Acidic and greasy side chains crowd together on one face of this target, so a binder has to satisfy negative charge and bury hydrophobic surface within a few ångströms of each other. The target is a gamma-butyrobetaine hydroxylase-like N-terminal domain-containing protein from *Variovorax*, and the sequence shown may be only one domain of it. The binder is a nanobody, numbered sequentially along its chain.

Target: MNEIIEVDGLVAQAIAVAWEDGRSYGLRLENYKLVLVDASDGYRVTWEASNKPQGHRGALPGLAEPQLLIDKFSGRVLQKHLSR

Starting binder: QVQLQQSGGGLVQAGGSLRLSCAASGRSISDLYMGWFRQAPGKEREFVGGIGSSEDSITYADSVRGRFTISRDDAKATVYLQMNSLKPEDTAVYYCATVLSTFTRRRISAKIIWGQGTQVTVSS

Modelled complex:
Amino acid sequence: MNEIIEVDGLVAQAIAVAWEDGRSYGLRLENYKLVLVDASDGYRVTWEASNKPQGHRGALPGLAEPQLLIDKFSGRVLQKHLSR
Amino acid sequence: QVQLQQSGGGLVQAGGSLRLSCAASGRSISDLYMGWFRQAPGKEREFVGGIGSSEDSITYADSVRGRFTISRDDAKATVYLQMNSLKPEDTAVYYCATVLSTFTRRRISAKIIWGQGTQVTVSS
């Protein structure tokens, strides 16, 4: 069975912005996932480590978790935050 | 469903001011992300500015920063565009918009709902 995931262009833009920003941190992509949240103040996109323990909050030691708040129309970065 | 009704356009002299309104019907705007766009004749529609629910979620295109101000009145379900120091190059049809998003494991959607458009003409 083929699985199809459709992503509309405005969200794809937010993902692309988060991707480009994430390159600056040198993240090893196989250890991360992007977590998208449709928030009332923008698209919130977080590079989250893939193997976090259940219920863990915040970044794991040695694995930064960059987060962006992104304007839903233009893709401009509204806020930038780095979990420690 | 949400519908957006615009008002407030018109003809104004360069250096003047106008205030555009965008009223939503069908729901509150308190958790909606709202925006303004414009389209000049023969040009593509361009982003003017956006506003979300928090103070930190307001942004402007560089061409209007410092001259235009976006605000919202959630009690009236209305977003405003205050345009000051207008220039002939601000002449355009202005559109308000909102983004309705649905995130499921098969579909990550972001659909724009447009207002009907309001003509703004700035004479030199």

On the target, E6, D8, D38, D41 and D71 supplied the acid, while L10, V11, L36, V37 and F73 supplied the grease. In the starting model, the binder's Y33 lay across D41, G42, D71, K72 and F73 and hydrogen-bonded to D71. Its third loop, CDR3, did most of the remaining work: F103 sat among V11, L36, V37, D38 and Y43, R107 formed salt bridges with E6 and D8, and the backbones of R106 and I108 paired with the target's strand-like edge at E6 and D8. In CDR2, S53 hydrogen-bonded to S40.

Both the structures and the outcomes below are computed; every change in binding is a prediction, and none was measured. Each variant was built on the baseline, the best design up to that point.

## Variant 1: R107Y/A110V

I'd call R107Y/A110V a predicted loser for binding the target. Both positions are in CDR3. R107 had paired its positive charge with the target's E6 and D8; A110 had touched L10 and made a backbone hydrogen bond to D8. Neither new side chain was placed reliably. Loss of the arginine's charge beside two acids may have contributed, but the replacements were not separated. The baseline stayed unchanged.

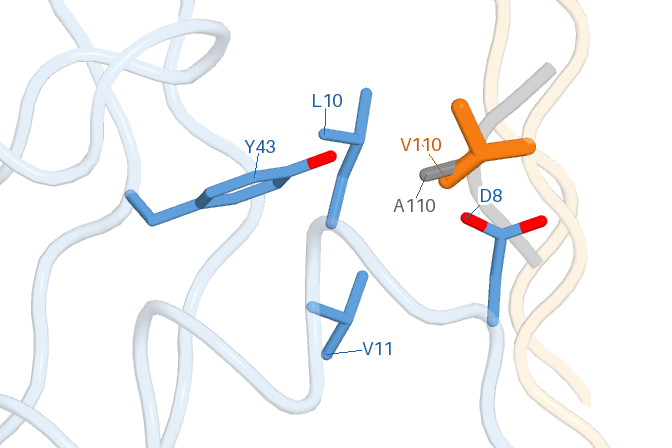
A110V, with the old side chain in gray, the new one in orange and target residues D8, L10, V11 and Y43 in blue. Here and below, any dashes link polar atoms that lie close in one sampled model; only those that persist from model to model count as bonds in the text.

## Variant 2: S101N/A110V

Record — substitution set S101N/A110V; predicted standing against the baseline: underperforms it. In CDR3, N101 kept the contact with the target's D38 and the hydrogen bond to Y43, and V110 kept its backbone bond to D8 and its contact with L10. The visible cost was nearby: the binder's F103 lost contact with V11, V37 and Y43. Reduced hydrophobic burial probably mattered, though either replacement could have caused it. The baseline was retained.

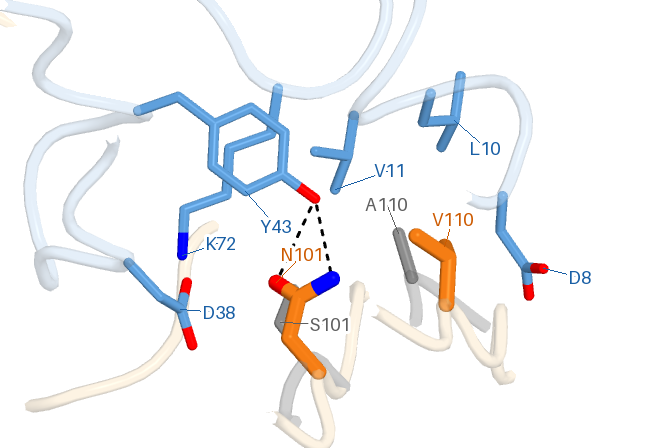
A110V and S101N beside target residues D8, L10, V11, D38, Y43 and K72.

## Variant 3: G50N/F103I

For the G50N/F103I variant, we'd expect binding to be far weaker than the baseline's. G50, in CDR2, had only grazed the target's D71. F103, in CDR3, had filled a largely hydrophobic patch formed by V11, L36, V37, D38 and Y43. The model gave no trustworthy position for either new residue. Isoleucine is greasy but smaller than phenylalanine and lacks its ring, a plausible reason for the loss, although G50N may share the blame. Neither replacement was kept.

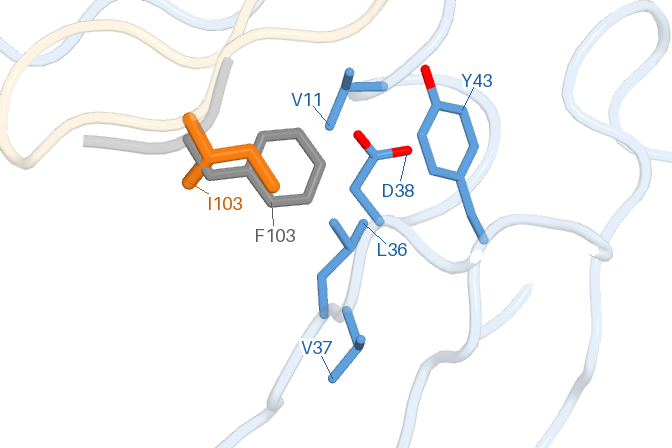
F103I facing target residues V11, L36, V37, D38 and Y43.

## Variant 4: I108L

If the binder is given I108L, it will likely bind the target better. This CDR3 residue paired through its backbone with the target's E6 and D8 while its side chain rested on V7 and V11. All of those contacts were the same before and after, so they don't explain the gain. Leucine has the same size and greasiness as isoleucine but a different shape, which may suit the spot better. I108L was carried forward, making L108 part of the new baseline.

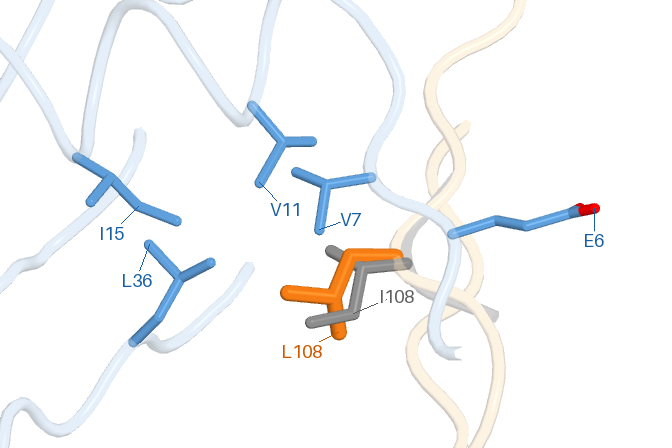
I108L near target residues E6, V7, V11, I15 and L36.

## Variant 5: G35D/S57E/T98N

I'd call G35D/S57E/T98N a clear loser for binding the target, by prediction. G35 in CDR1 and T98 in CDR3 had each made only slight contact with the target's F73, while S57 in CDR2 had rested against D41. None of the three new side chains had a dependable position. S57E brought a negative charge towards an aspartate, so repulsion is a reasonable suspicion, but the set cannot show which replacement did the harm. The baseline stood.

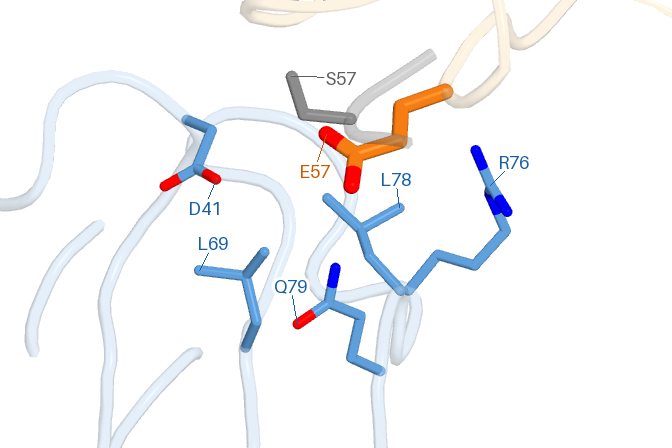
S57E near target residues D41, L69, R76, L78 and Q79.

## Variant 6: Y33L

Record — substitution set Y33L; predicted standing against the baseline: underperforms it by a wide margin. Y33, in CDR1, had spanned D41, G42, D71, K72 and F73 on the target and hydrogen-bonded to D71. The model could not place L33 with confidence. Leucine offers neither an aromatic ring nor a hydroxyl, and here the replacement stood alone, so the predicted loss belongs to this position. Y33 stayed.

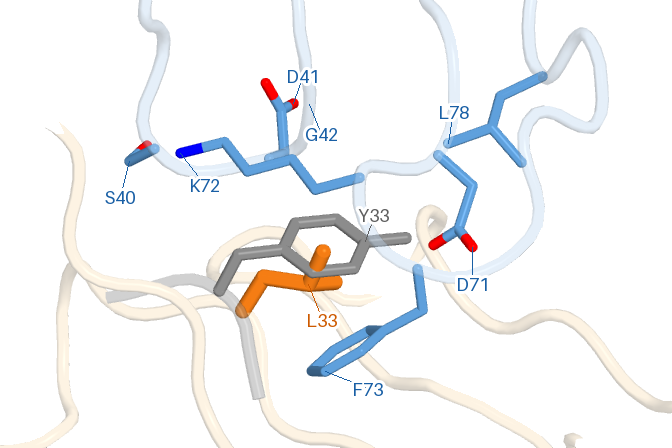
Y33L among target residues S40, D41, G42, D71, K72, F73 and L78.

## Variant 7: A97M

For the A97M variant, we'd expect binding to be far weaker than the baseline's. A97 lies at the start of CDR3, where its small methyl group had sat against the target's F73. No reliable arrangement emerged for methionine. Although methionine is also hydrophobic, it is much larger, so lack of room beside F73 is the likeliest explanation. The baseline kept its alanine.

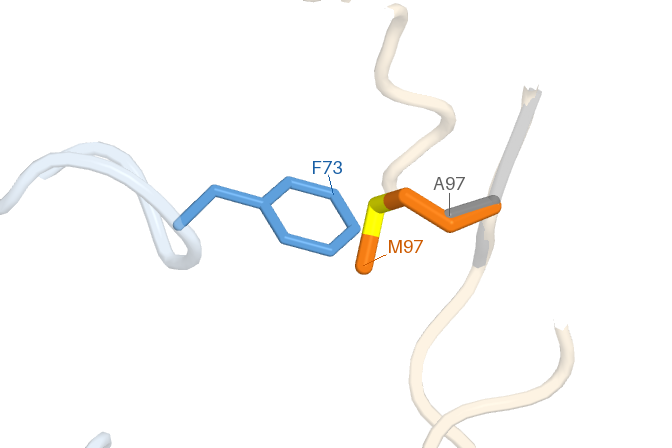
A97M, laid onto the earlier design's pose, beside target residue F73.

## Variant 8: S57E/S101D/R107K

If the binder is given S57E/S101D/R107K, it will likely bind the target much worse. S57 had touched the target's D41, S101 had touched D38 and hydrogen-bonded to Y43, and R107 had bridged E6 and D8. The new contacts could not be read with confidence. Two of the replacements added negative charge close to aspartates, so repulsion probably contributed; R107K kept its positive charge. The three effects remain entangled, and none was adopted.

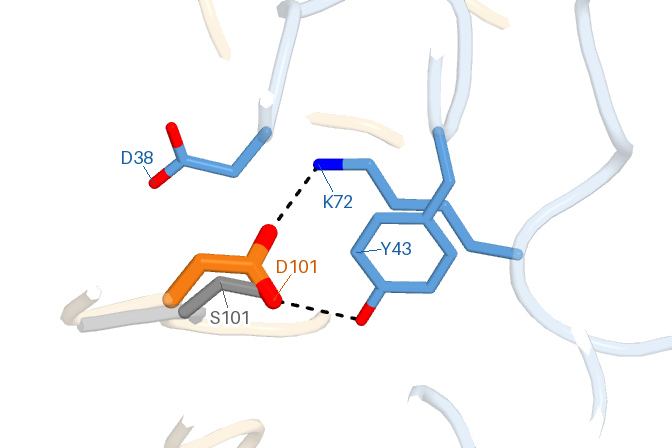
S101D near target residues D38, Y43 and K72.

## Variant 9: A97F/T98R/S109N

I'd call A97F/T98R/S109N a heavy loser for binding the target, again as a prediction. All three lie in CDR3. A97 had packed against the target's F73, T98 had just reached the same residue, and S109 had skimmed D8 and V11. The model left all three new side chains unresolved. Phenylalanine is far bulkier than alanine, so crowding at position 97 is a fair inference, but its partners may also have done harm. The baseline did not change.

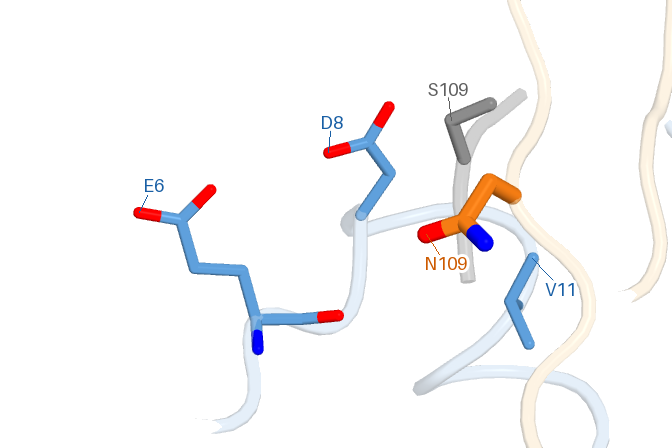
S109N, laid onto the earlier design's pose, near target residues E6, D8 and V11.

## Variant 10: L108V

Record — substitution set L108V; predicted standing against the baseline: underperforms it. V108 still paired through its backbone with the target's E6 and D8 and still touched V7 and V11. The one recorded loss was remote: the framework residue F47 no longer touched D71. Valine is smaller than leucine and may have filled the space less well, but the listed contacts do not prove it. L108 was retained.

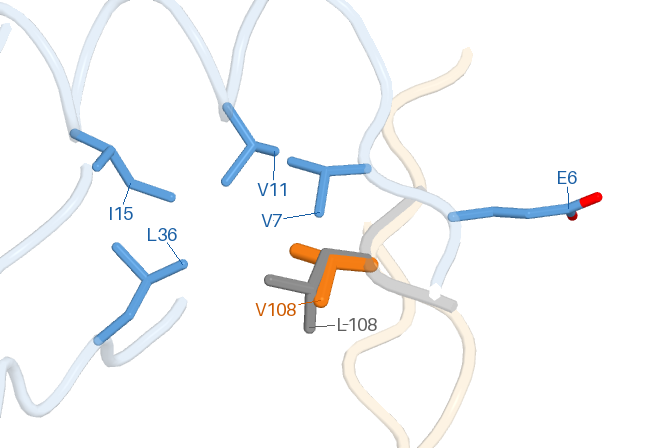
L108V near target residues E6, V7, V11, I15 and L36.

## Variant 11: Y33S/G50L/T98R

For the Y33S/G50L/T98R variant, we'd expect binding to be far weaker than the baseline's. Y33 had been the main contact of the three, covering D41, G42, D71, K72 and F73; G50 had lightly met D71, and T98 had lightly met F73. No new side chain was convincingly placed. Serine is small and has no ring, so lost aromatic packing probably mattered, with G50L and T98R as possible accomplices. The baseline remained.

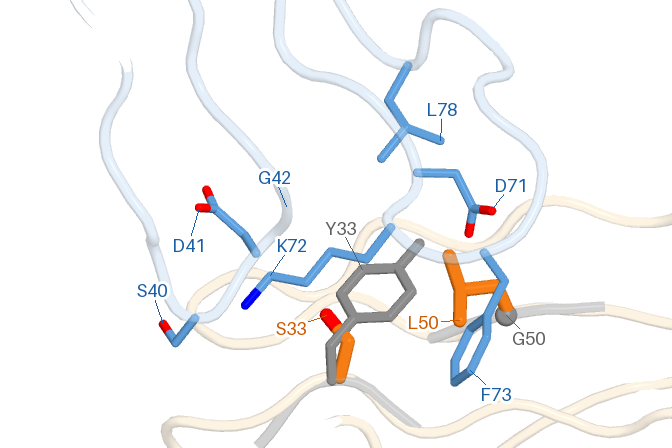
Y33S and G50L, laid onto the earlier design's pose, near target residues S40, D41, G42, D71, K72, F73 and L78.

## Variant 12: Y33F/F103N

If the binder is given Y33F/F103N, it will likely bind the target far worse. F33 kept tyrosine's packing but lost the hydrogen bond to the target's D71. N103 gave up the packing against V11, L36, V37, D38 and Y43 for a single hydrogen bond to D38. T59 and S101 gained hydrogen bonds to D71 and D38, while some packing by F47, T59 and V99 disappeared. A polar side chain in a greasy patch is a likely cause, though this pair alone cannot settle it. The baseline was kept.

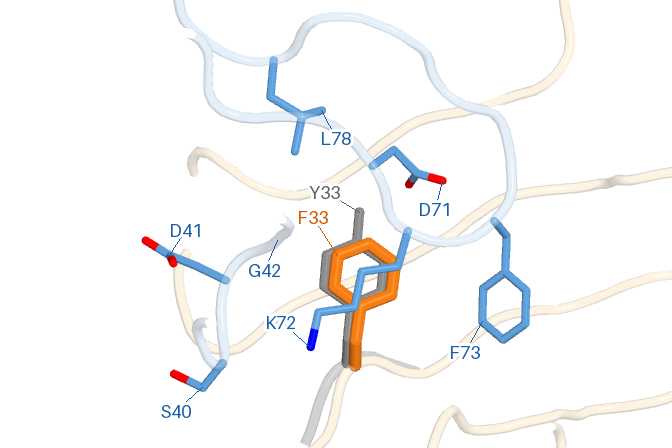
Y33F, from the pair Y33F/F103N, among target residues S40, D41, G42, D71, K72, F73 and L78.

## Variant 13: Y33F

I'd call Y33F neutral for binding the target, on the model's prediction. The ring still covered D41, G42, D71, K72 and F73, but its bond to D71 was gone. T59 gained a hydrogen bond to D71 and S101 one to D38, while F47 and T59 lost some packing. These gains may have offset the losses. Because Y33F alone cost little, the previous pair's large loss points to F103N, or to the combination. Y33 remained in the baseline.

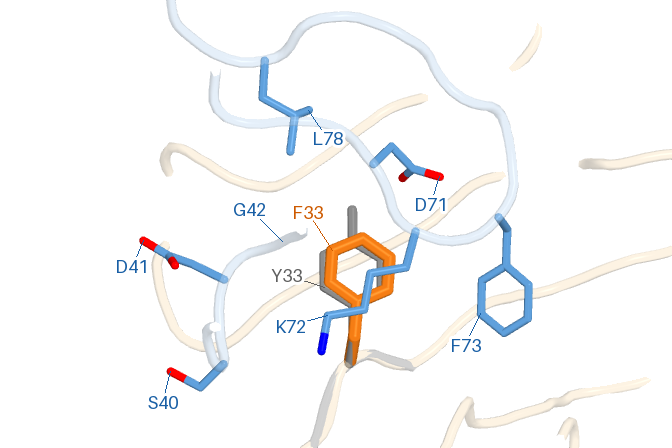
Y33F, as a single replacement, among target residues S40, D41, G42, D71, K72, F73 and L78.

## Variant 14: D56R

Record — substitution set D56R; predicted standing against the baseline: matches it. In CDR2, both the old aspartate and the new arginine made only marginal contact with the target's L78 and Q79. Even a reversal of charge can matter little where a side chain has so little to interact with. The replacement was not carried forward.

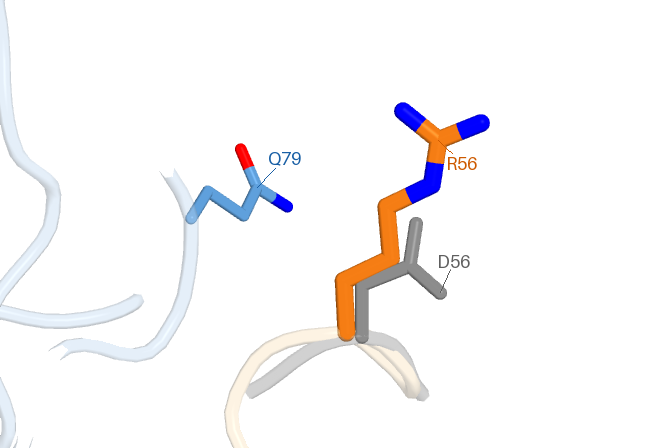
D56R beside target residue Q79.

## Variant 15: V99N/A110P

For the V99N/A110P variant, we'd expect binding to be far weaker than the baseline's. In CDR3, V99 had packed against the target's L10, K72 and F73, while A110 had touched L10 and bonded to D8 through its backbone. Neither new residue settled into a credible position. Asparagine puts a polar group where a greasy one had been, a probable handicap, but proline's rigidity could be equally important. Both original residues stayed.

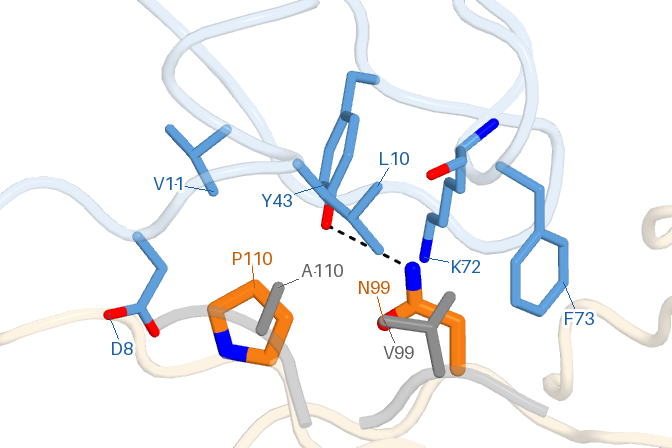
V99N and A110P near target residues D8, L10, V11, Y43, K72 and F73.

## Variant 16: S28P/D56R

If the binder is given S28P/D56R, it will likely bind the target better. R56 now packed against the target's Q79, where D56 had only brushed it. Position 28, in CDR1, had no steady contact before or after. Since D56R alone had been neutral, the gain seems to need S28P, alone or in combination, but the contacts don't show how. Both replacements entered the baseline.

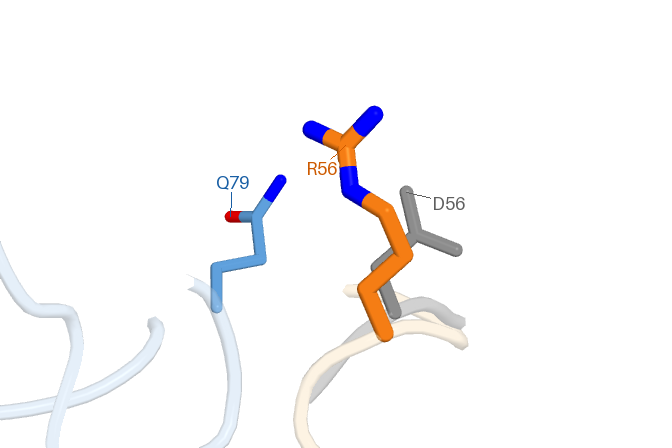
D56R, from the pair S28P/D56R, beside target residue Q79.

## Variant 17: S53R/T59R/R107Y

I'd call S53R/T59R/R107Y a severe loser for binding the target, as predicted. S53 had hydrogen-bonded to the target's S40 through both backbone and side chain; T59 had touched D71, R76 and L78; R107 had bridged E6 and D8. The new side chains had no secure positions. Arginine is far larger than serine, so S53R may have disrupted the close fit at S40, but no single replacement can be blamed. The baseline held.

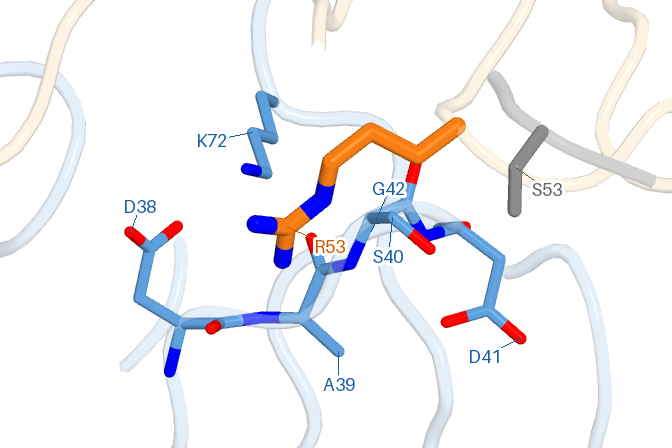
S53R, laid onto the earlier design's pose, near target residues D38, A39, S40, D41, G42 and K72.

## Variant 18: I29F/T102S/R107Y

Record — substitution set I29F/T102S/R107Y; predicted standing against the baseline: outperforms it. Y107 gave up arginine's salt bridges with the target's E6 and D8, but packed against both and hydrogen-bonded to D8. Positions 29 and 102 had no steady target contact before or after. Tyrosine's ring and polar hydroxyl may compensate for the lost charge, yet the gain belongs to the set as a whole. All three replacements were carried forward.

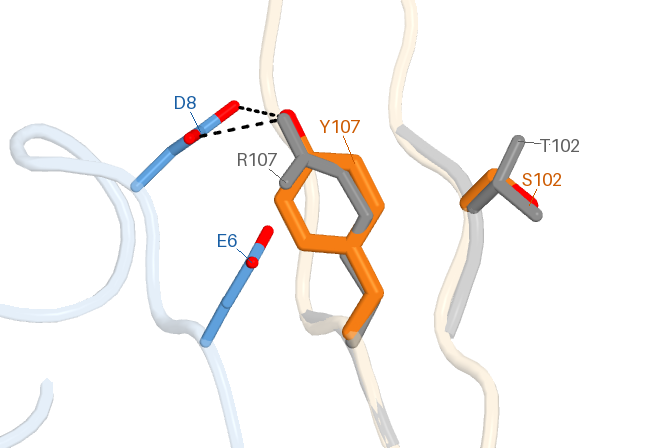
R107Y and T102S near target residues E6 and D8.

## The final design

The last variant was the best overall, combining S28P, I29F, D56R, T102S, R107Y and I108L. It was predicted to bind far better than the starting design, with moderate confidence in its modelled interface.

Final binder: QVQLQQSGGGLVQAGGSLRLSCAASGRPFSDLYMGWFRQAPGKEREFVGGIGSSERSITYADSVRGRFTISRDDAKATVYLQMNSLKPEDTAVYYCATVLSSFTRRYLSAKIIWGQGTQVTVSS

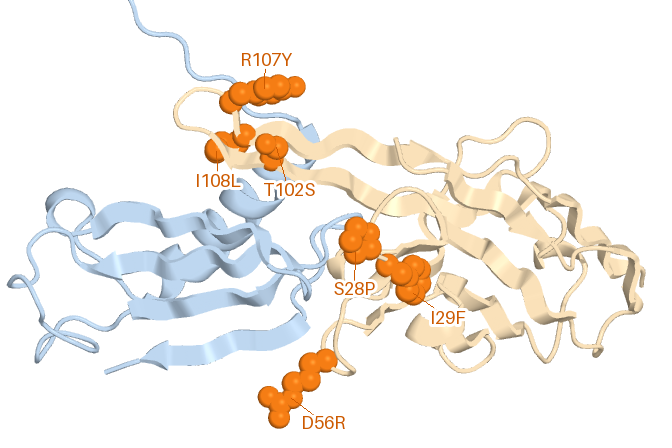
The whole final complex, with the target in pale blue, the binder in pale orange and the side chains changed from the start as orange spheres.

## What this target wants from a binder

The predictions favor an aromatic residue at binder position 33, lying across the target's D41 to F73 surface. Tyrosine and phenylalanine came out level, leucine failed alone, and serine failed in company. Position 103 favors phenylalanine against V11, L36, V37 and Y43; isoleucine and asparagine both appeared in far weaker sets, with the evidence stronger against asparagine.

Position 97 favors a small alanine beside F73: methionine failed alone, and phenylalanine failed within a set. Position 108 favors leucine over both isoleucine and valine, even though the contacts look alike. At 110, alanine is the safer choice, since every set with valine or proline there lost, though never in isolation. Valine at 99 and serine at 53 and 101 are likewise sensible to keep, on similarly mixed evidence.

Facing E6 and D8, position 107 depends on context. Tyrosine lost in two sets and won in one, so it is an option rather than a rule. The final model also places R106 in a salt bridge with E3 and K111 in one with D8, in keeping with a positively charged CDR3 meeting an acidic edge.

Avoid added negative charge near D38 and D41: both sets containing S57E, one of them with S101D, were predicted far weaker. Position 56 tolerates either charge. Finally, the gains that came with changes at 28, 29 and 102 are a reminder that residues without target contacts may still matter, for reasons the contacts cannot reveal.